Mutating a minibinder against a Sinorhizobium sensor histidine kinase

Our target was a sensor histidine kinase from Sinorhizobium, possibly a single domain of it: LHAMARAYNVLTNWNWTAAPIEDLVRQELEAFGPDRFELTGPNRRLQPQQGLSLGMSIQELATNASKYGSLSKPKGHVAVEWDDSDQQLTLTWRETGGPPVKEPDKAGFGLMLIRSEVVSRLGGNVDTIFAPAGLQVQISFPLDGS

The starting minibinder was: MSEREEMLEYFEERVYVRAPKENREEAMKVVRKAIRELFSEEGENPSPNTLEVLRKVYHVVYAFIRRAIFANQ

In silico complex, binder last:
């Protein structure tokens, strides 16, 4: 655990800027090309913990989309929309154009992580809909959760 | 496959998909060390702390990958 503690201290001392939400999400999606995603929402900067937890969640969603979802198919697409009304962030991840979606029998490590970060660390909520047209995930958490 | 092996494979996937090529080997050293230290202390079977181990390893790995990406920009 000493190596992990040392690495964690480096990361917390790193100028870990919780960039505006758009930049955070774009960083996780840009490798797939500009045709593959659409981002819509206010230009809000998150607190560092919020940015880290949301960024990890988006990374998991993007990786899942790449392997099993809309981004695994040439014409697949991801729409990410967010709103910051009423001191609450609400972000919706919506996949289309991918293979048929089915609800898994057991949550994998990725979904466990997303729920742990959003619910336990940010005091928020995660809603997952396995719609025929594609996966939809809504993440919400309080922006001033003191 | 044990939960430890599943977690290792999970992180290998993330590292190879997300980390710059030049940083993959170092990232995997961090992953293997963290999993070995946190998970093998509790044996092969899942424990109540499996989610805690997953979260801790992911925080370290994710931040490592993001730092590597910024360094390459």
């Amino acid at each position: 655990l000493h190596a992990m503690a040392r690495a964690y201290n480096v990361l917390t001392n790193w100028n870990w800027t919780a960039a505006p939400i758009e930049d955070l999400v774009r960083q996780e999606l840009e490798a797939f090309g500009p045709d593959r995603f659409e981002l819509t929402g206010p230009n809000r900067r998150l607190q560092p913990q919020q940015g880290l937890s949301l960024g990890m969640s988006i990374q998991e969603l993007a990786t899942n989309a790449s392997k099993y979802g809309s981004l695994s198919k040439p014409k697949g697409h991801v729409a990410v929309e967010w709103d910051d009304s009423d001191q609450q962030l609400t972000l919706t991840w919506r996949e289309t154009g991918g293979p048929p979606v089915k609800e898994p029998d057991k949550a994998g490590f990725g979904l466990m992580l997303i729920r742990s970060e959003v619910v336990s660390r940010l005091g928020g909520n995660v809603d997952t809909i396995f719609a025929p047209a594609g996966l939809q995930v809504q993440i919400s958490f309080p922006l001033d959760g003191s | 496959m044990s939960e430890r092996e599943e977690m290792l494979e999970y992180f290998e996937e993330r590292v190879y998909v997300r980390a710059p090529k030049e940083n993959r080997e170092e990232a995997m050293k961090v992953v293997r060390k963290a999993i070995r230290e946190l998970f093998s202390e509790e044996g092969e079977n899942p424990s109540p702390n499996t989610l805690e181990v997953l979260r801790k390893v992911y925080h370290v790995v994710y931040a490592f990958i993001r730092r590597a990406i910024f360094a390459n920009q």

Every structure and binding outcome here came from prediction, and none was measured.

1. Let's begin with I65L, in the binder's third helix, where Ile65 only grazed the target's Gln59. The prediction was affinity-neutral, so the starting sequence remained the working design. Leucine grazed the same residue, while binder Arg67 lost touch with target Trp14. Probably a position so marginal had little reason to prefer either of these similar side chains.

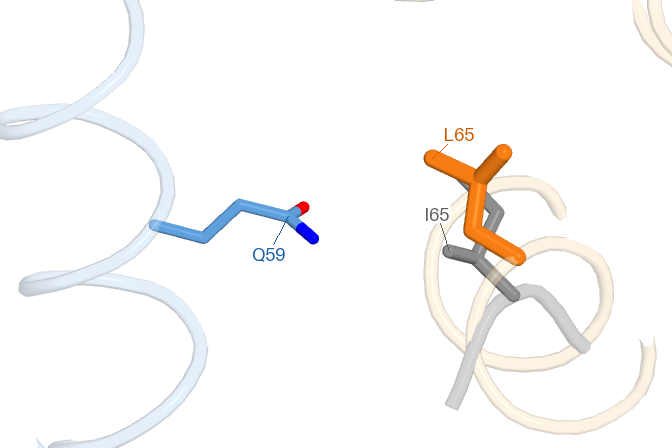
I65L beside target Gln59, with the old side chain in gray, the new one in orange and the target residue in blue. Here and below, any dashes link polar atoms that lie close in one sampled model; a bond that most other predictions lack is treated as absent in the text.

2. Next came Y62W, in the same helix. Tyr62 lay among target Trp16, Glu28, Leu52, Gly55, Met56 and Gln59, and hydrogen-bonded to Glu28. The mutation seemed hardly to matter for predicted binding, and tyrosine stayed. Tryptophan kept only the Gln59 contact, binder Arg66 lost its hydrogen bond to target Gln27, and binder Arg67 left target Trp14. The contacts didn't explain why those losses cost so little.

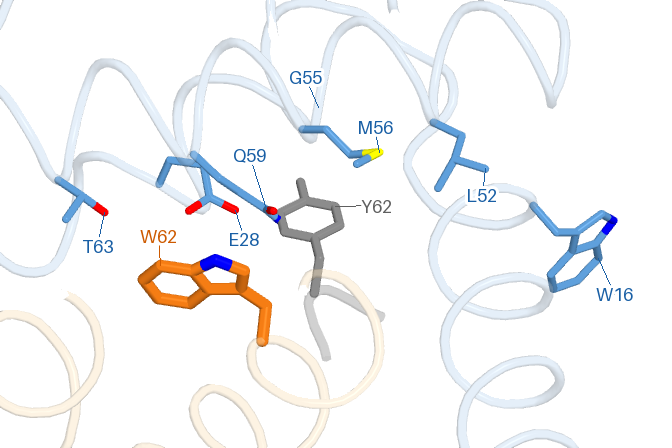
Y62W among target Trp16, Glu28, Leu52, Met56 and Gln59.

3. E13N/R14E took us to the first helix. Glu13 formed a salt bridge with target Lys67, while Arg14 formed one with target Glu60 and touched Thr63. This variant was predicted to bind less readily and was dropped. It could not be placed reliably on the target. Putting a negative charge near Glu60 was a plausible cause, but neither mutation was tested alone.

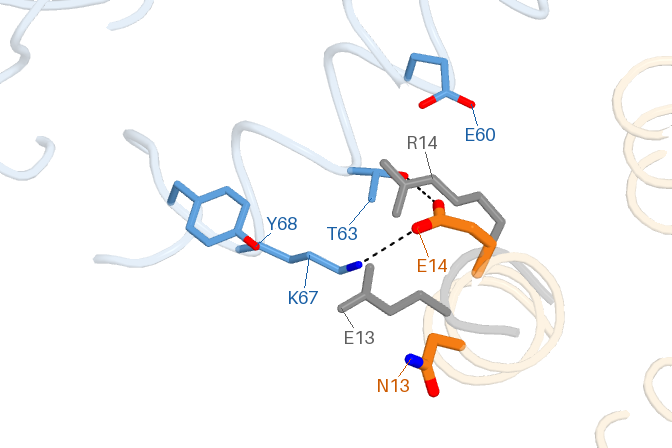
E13N/R14E with target Glu60, Thr63, Lys67 and Tyr68.

4. K33W/Y62V changed the second helix's Lys33, which had no consistent target partner, along with Tyr62, nestled between target Trp16, Met56 and their neighbors. With this pair, the modelled complex seemed more loosely bound, and neither mutation was kept. No dependable binding geometry emerged. Valine may have been too small to replace an aromatic ring, though the new Trp33 could also have contributed.

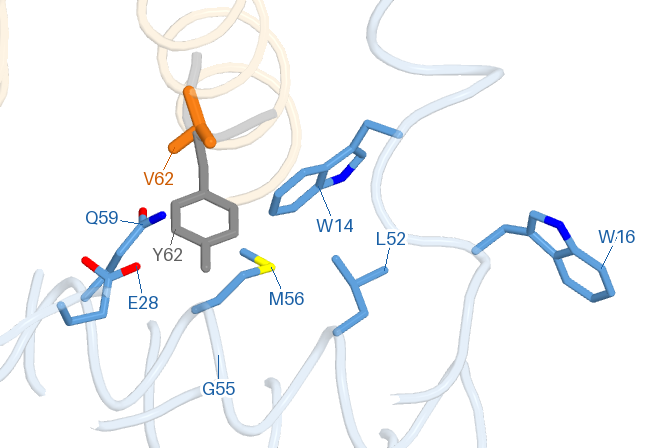
Y62V with target Trp16, Glu28, Leu52, Met56 and Gln59.

5. Now consider Y58D, in the third helix. Tyr58 rested against target Met56 and Leu113 and hydrogen-bonded to Gln59 and Glu60. The mutation was computed to reduce affinity, so tyrosine stayed. The variant's placement was uncertain, but aspartate would likely have left that hydrophobic surface uncovered while bringing a like charge toward Glu60.

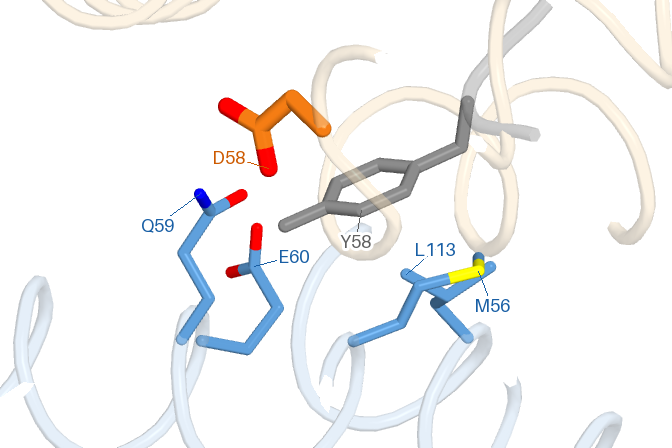
Y58D laid onto the earlier design's pose, with target Met56, Gln59, Glu60 and Leu113.

6. R55P sat one turn earlier. Arg55 hydrogen-bonded to target Ser116 and made a salt bridge with Glu117, but also lay against the target's positively charged Arg121. The change seemed to help predicted binding, and this variant became the working design. Proline only brushed target Leu113, Ser116 and Glu117. Elsewhere, binder Glu13 gained a hydrogen bond to target Tyr68, and binder Leu54 reached target Met112. Relief of charge repulsion may have outweighed both the lost bonds and proline's usual cost in a helix.

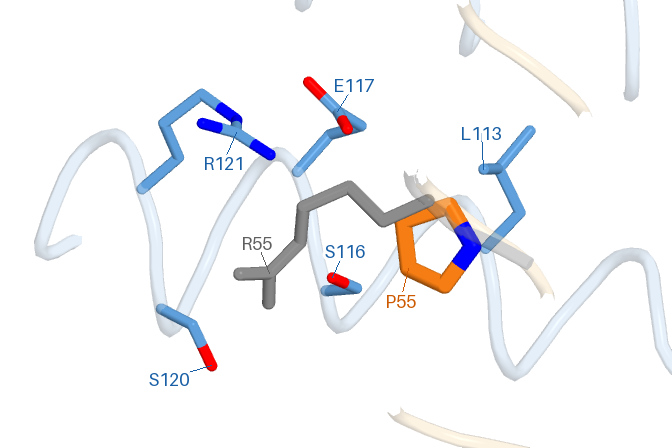
R55P near target Leu113, Ser116, Glu117 and Arg121.

7. Back in the first helix, M7I replaced a methionine that leaned on target Phe109. The binder was now expected to engage its target less readily, and Met7 was retained. There was no trustworthy arrangement to inspect. Perhaps isoleucine, branched close to the backbone, could not fit against the ring as flexible methionine did.

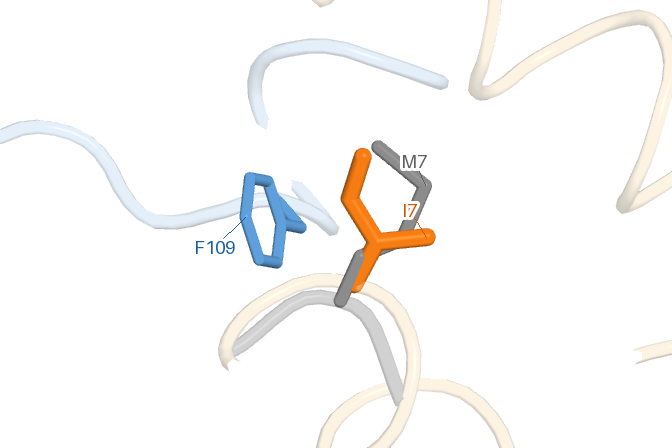
M7I overlaid on the earlier design's pose, beside target Phe109.

8. V60I/A63L enlarged two third-helix residues: Val60, which touched target Met4 and Ala7, and Ala63, which touched target Leu11. With both, the modelled complex seemed more tightly bound, and the pair was carried forward. Ile60 kept Met4, while Leu63 met target Tyr8 as well as Leu11. Binder Val17, Leu38 and Glu41 lost their respective contacts with target Thr63, Met4 and Leu1. Better filling of a hydrophobic patch probably compensated, though we can't credit either mutation alone.

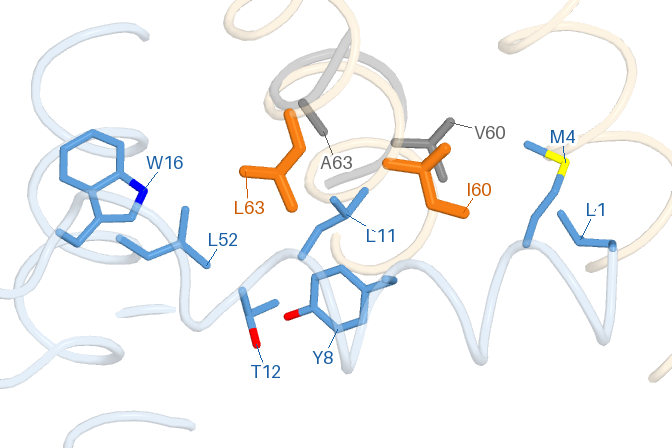
V60I/A63L facing target Met4, Tyr8, Leu11 and Leu52.

9. Then came R18L, in the first helix. In the working design, Arg18 hydrogen-bonded to target Gln59 and Thr63 and formed a salt bridge with Glu60. The prediction was a large loss of affinity, and the variant was set aside. Leucine still touched Gln59 but made none of those polar interactions, suggesting that hydrophobic contact alone was a poor match for this spot.

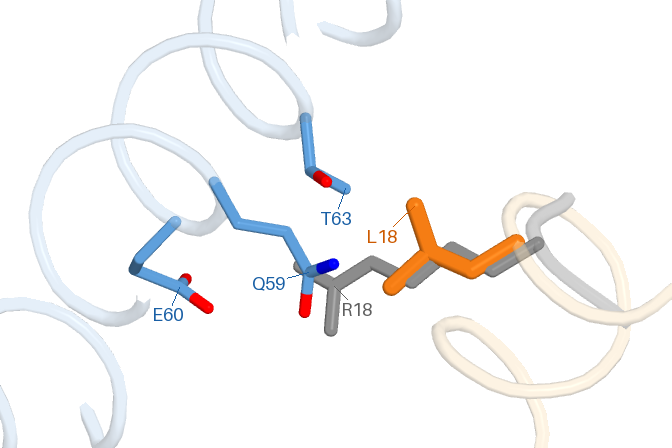
R18L beside target Gln59, Glu60 and Thr63.

10. L54K changed a third-helix leucine that sat against target Phe109, Met112 and Leu113. It seemed to hurt predicted binding badly, so Leu54 stayed. The variant had no well-defined position on the target. The likely problem was the cost of burying lysine's charge among nonpolar side chains.

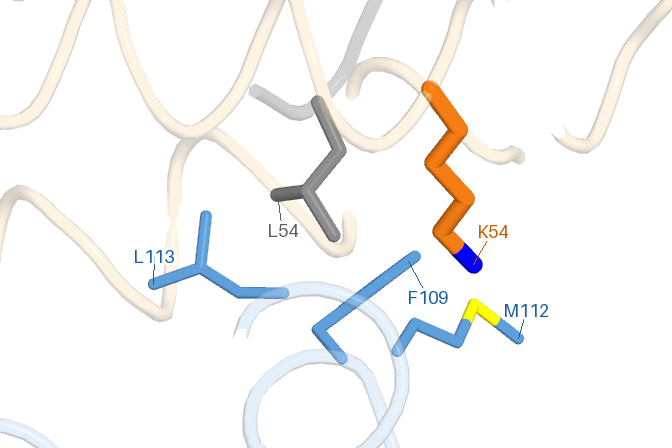
L54K laid onto the earlier design's pose, with target Phe109, Met112 and Leu113.

11. What about L38I, in the second helix? By now Leu38 had no regular contact with the target. The variant was predicted to bind far less readily and was not kept. Isoleucine found no steady partner either, while binder Thr50 picked up target Met112 and binder Met7 lost target Phe109. Those shifts didn't readily explain so large an effect, though disturbed packing between the binder's helices was one possibility.

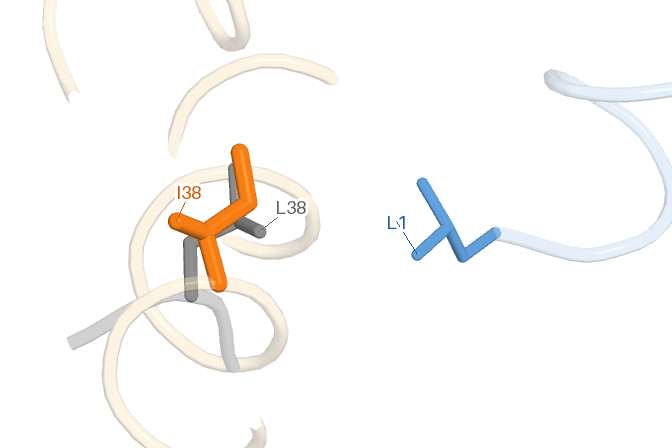
L38I shown with target Leu1.

12. E6W replaced a first-helix glutamate that lay against target Phe109. With tryptophan there, the computed complex seemed much more loosely bound, and Glu6 remained. No clear binding mode was found, so we can only guess at the reason: the bulky ring may have crowded the other binder residues gathered around Phe109.

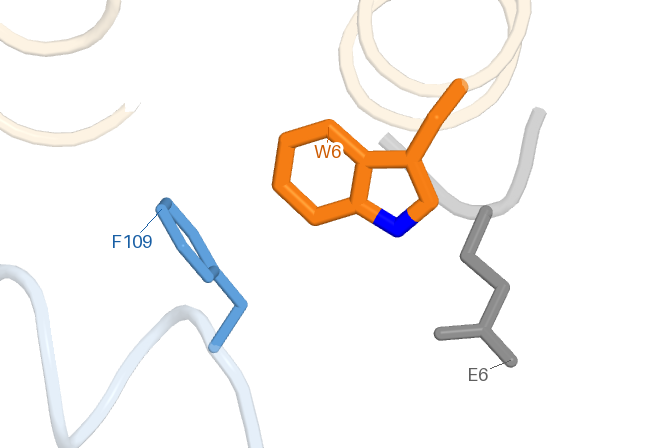
E6W next to target Phe109.

13. One turn along, Y10F removed the hydroxyl from Tyr10, which hydrogen-bonded to target Glu60 and pressed against Glu60, Phe109 and Gly110. The prediction was affinity-enhancing, and Phe10 joined the working design. The ring kept those neighbors. Binder Glu13 gained a salt bridge with target Lys67 and binder His59 gained contact with target Arg121, while binder Arg14 left target Thr63. Apparently the ring was what mattered, and the hydrogen bond may not have repaid the cost of taking the hydroxyl out of water.

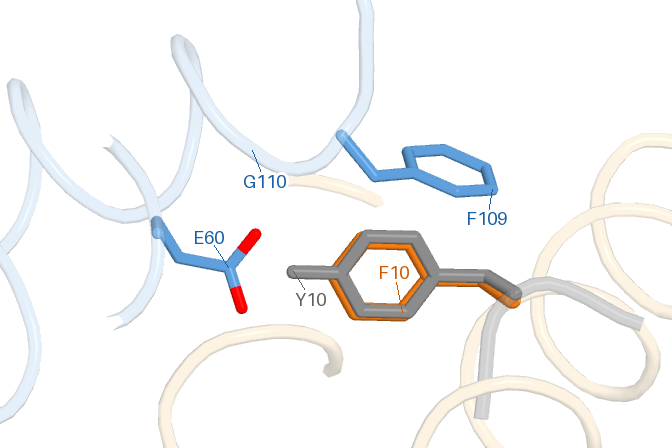
Y10F with target Glu60, Phe109 and Gly110.

14. H59E returned us to the third helix, where His59 touched target Met56, Glu117 and Arg121 and hydrogen-bonded to the latter pair. The mutation seemed to help modelled binding and was adopted. Glu59 lay along target Leu52 and Met56. Binder Arg14 regained target Thr63, and binder Pro55 lost target Ser116. You might suspect attraction to Arg121, but no such salt bridge appeared, and the contacts left the gain unexplained.

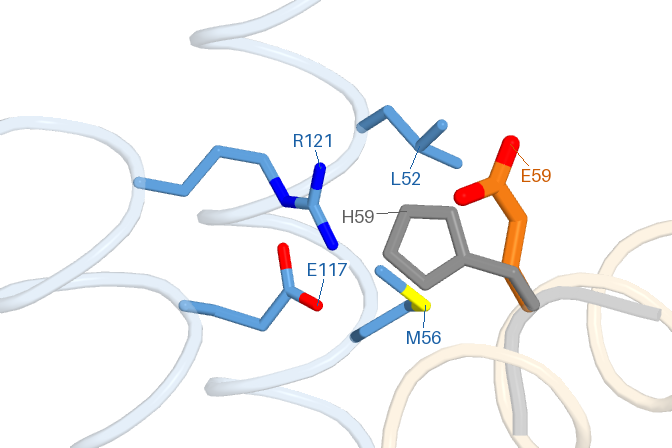
H59E among target Leu52, Met56, Glu117 and Arg121.

15. R18P revisited the first helix's Arg18, which now touched target Gln59 and hydrogen-bonded to its backbone and to Thr63. This binder was expected to bind far less readily, and the working design was unchanged. Its placement was unresolved. Proline could not donate those hydrogen bonds, and it may also have distorted the local backbone.

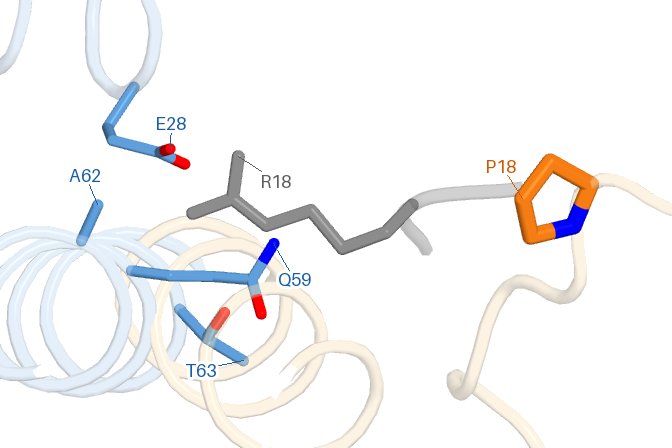
R18P superimposed on the earlier design's pose, with target Glu28, Gln59, Ala62 and Thr63.

16. R18N put a short, neutral amide in place of that same arginine, the partner of target Gln59 and Thr63. With it, the predicted complex seemed more tightly bound, and the mutation was kept. Asn18 still touched Gln59 and hydrogen-bonded to Thr63, while binder Val17 gained contact with Thr63 and binder Arg66 with target Gln27. Taken with leucine and proline, this suggested that hydrogen bonding mattered here more than length or positive charge.

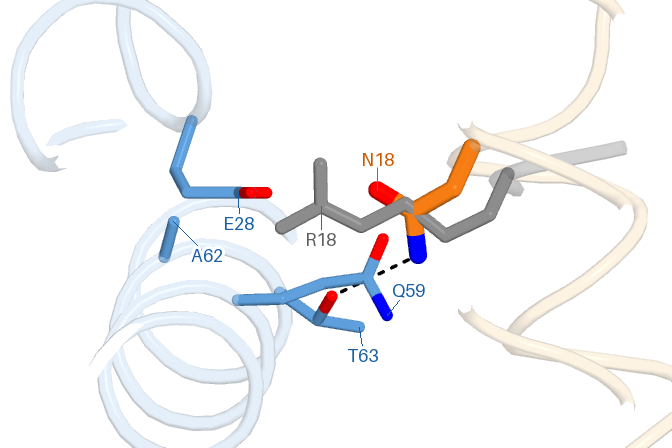
R18N with target Glu28, Gln59, Ala62 and Thr63.

The best design overall carried Y10F/R18N/R55P/H59E/V60I/A63L. It was predicted to bind far better than the start, with a confidently modelled interface. Its sequence was: MSEREEMLEFFEERVYVNAPKENREEAMKVVRKAIRELFSEEGENPSPNTLEVLPKVYEIVYLFIRRAIFANQ

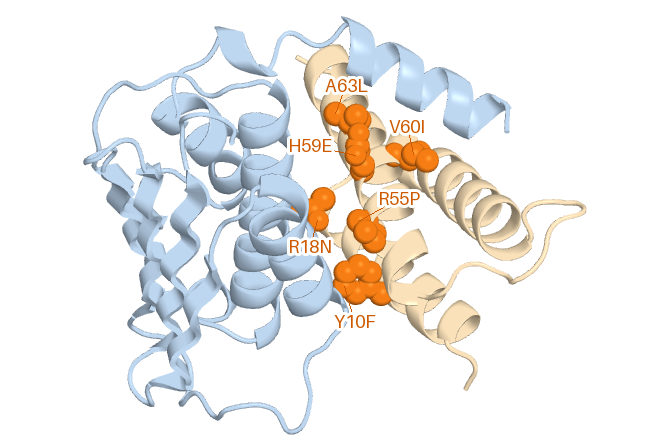
The whole final complex, with the target in pale blue, the binder in pale orange and the side chains that differ from the start as orange spheres.

So what did this target want from a binder? The predictions favored an interface carried by the first and third helices. Around target Phe109, Met112 and Leu113, they favored hydrophobic binder residues: flexible Met7, aromatic Phe10 and aliphatic Leu54. Near target Met56, the binder's Tyr58 and Tyr62 combined ring contact with hydrogen bonds, although tryptophan was tolerated at 62. Toward target Met4 and Leu11, the larger aliphatic pair Ile60 and Leu63 was preferred.

Among the polar positions, the predictions favored keeping binder Glu13 and Arg14 opposite target Lys67 and Glu60, with a compact hydrogen-bonding side chain at binder position 18 for target Thr63. They also preferred proline to arginine at binder position 55, near target Arg121, and glutamate to histidine at binder position 59, even though both changes gave up hydrogen bonds.

What they disfavored in the binder was lysine at 54, aspartate at 58, leucine or proline at 18, tryptophan at 6, and isoleucine at 7 or 38, however conservative those last swaps looked.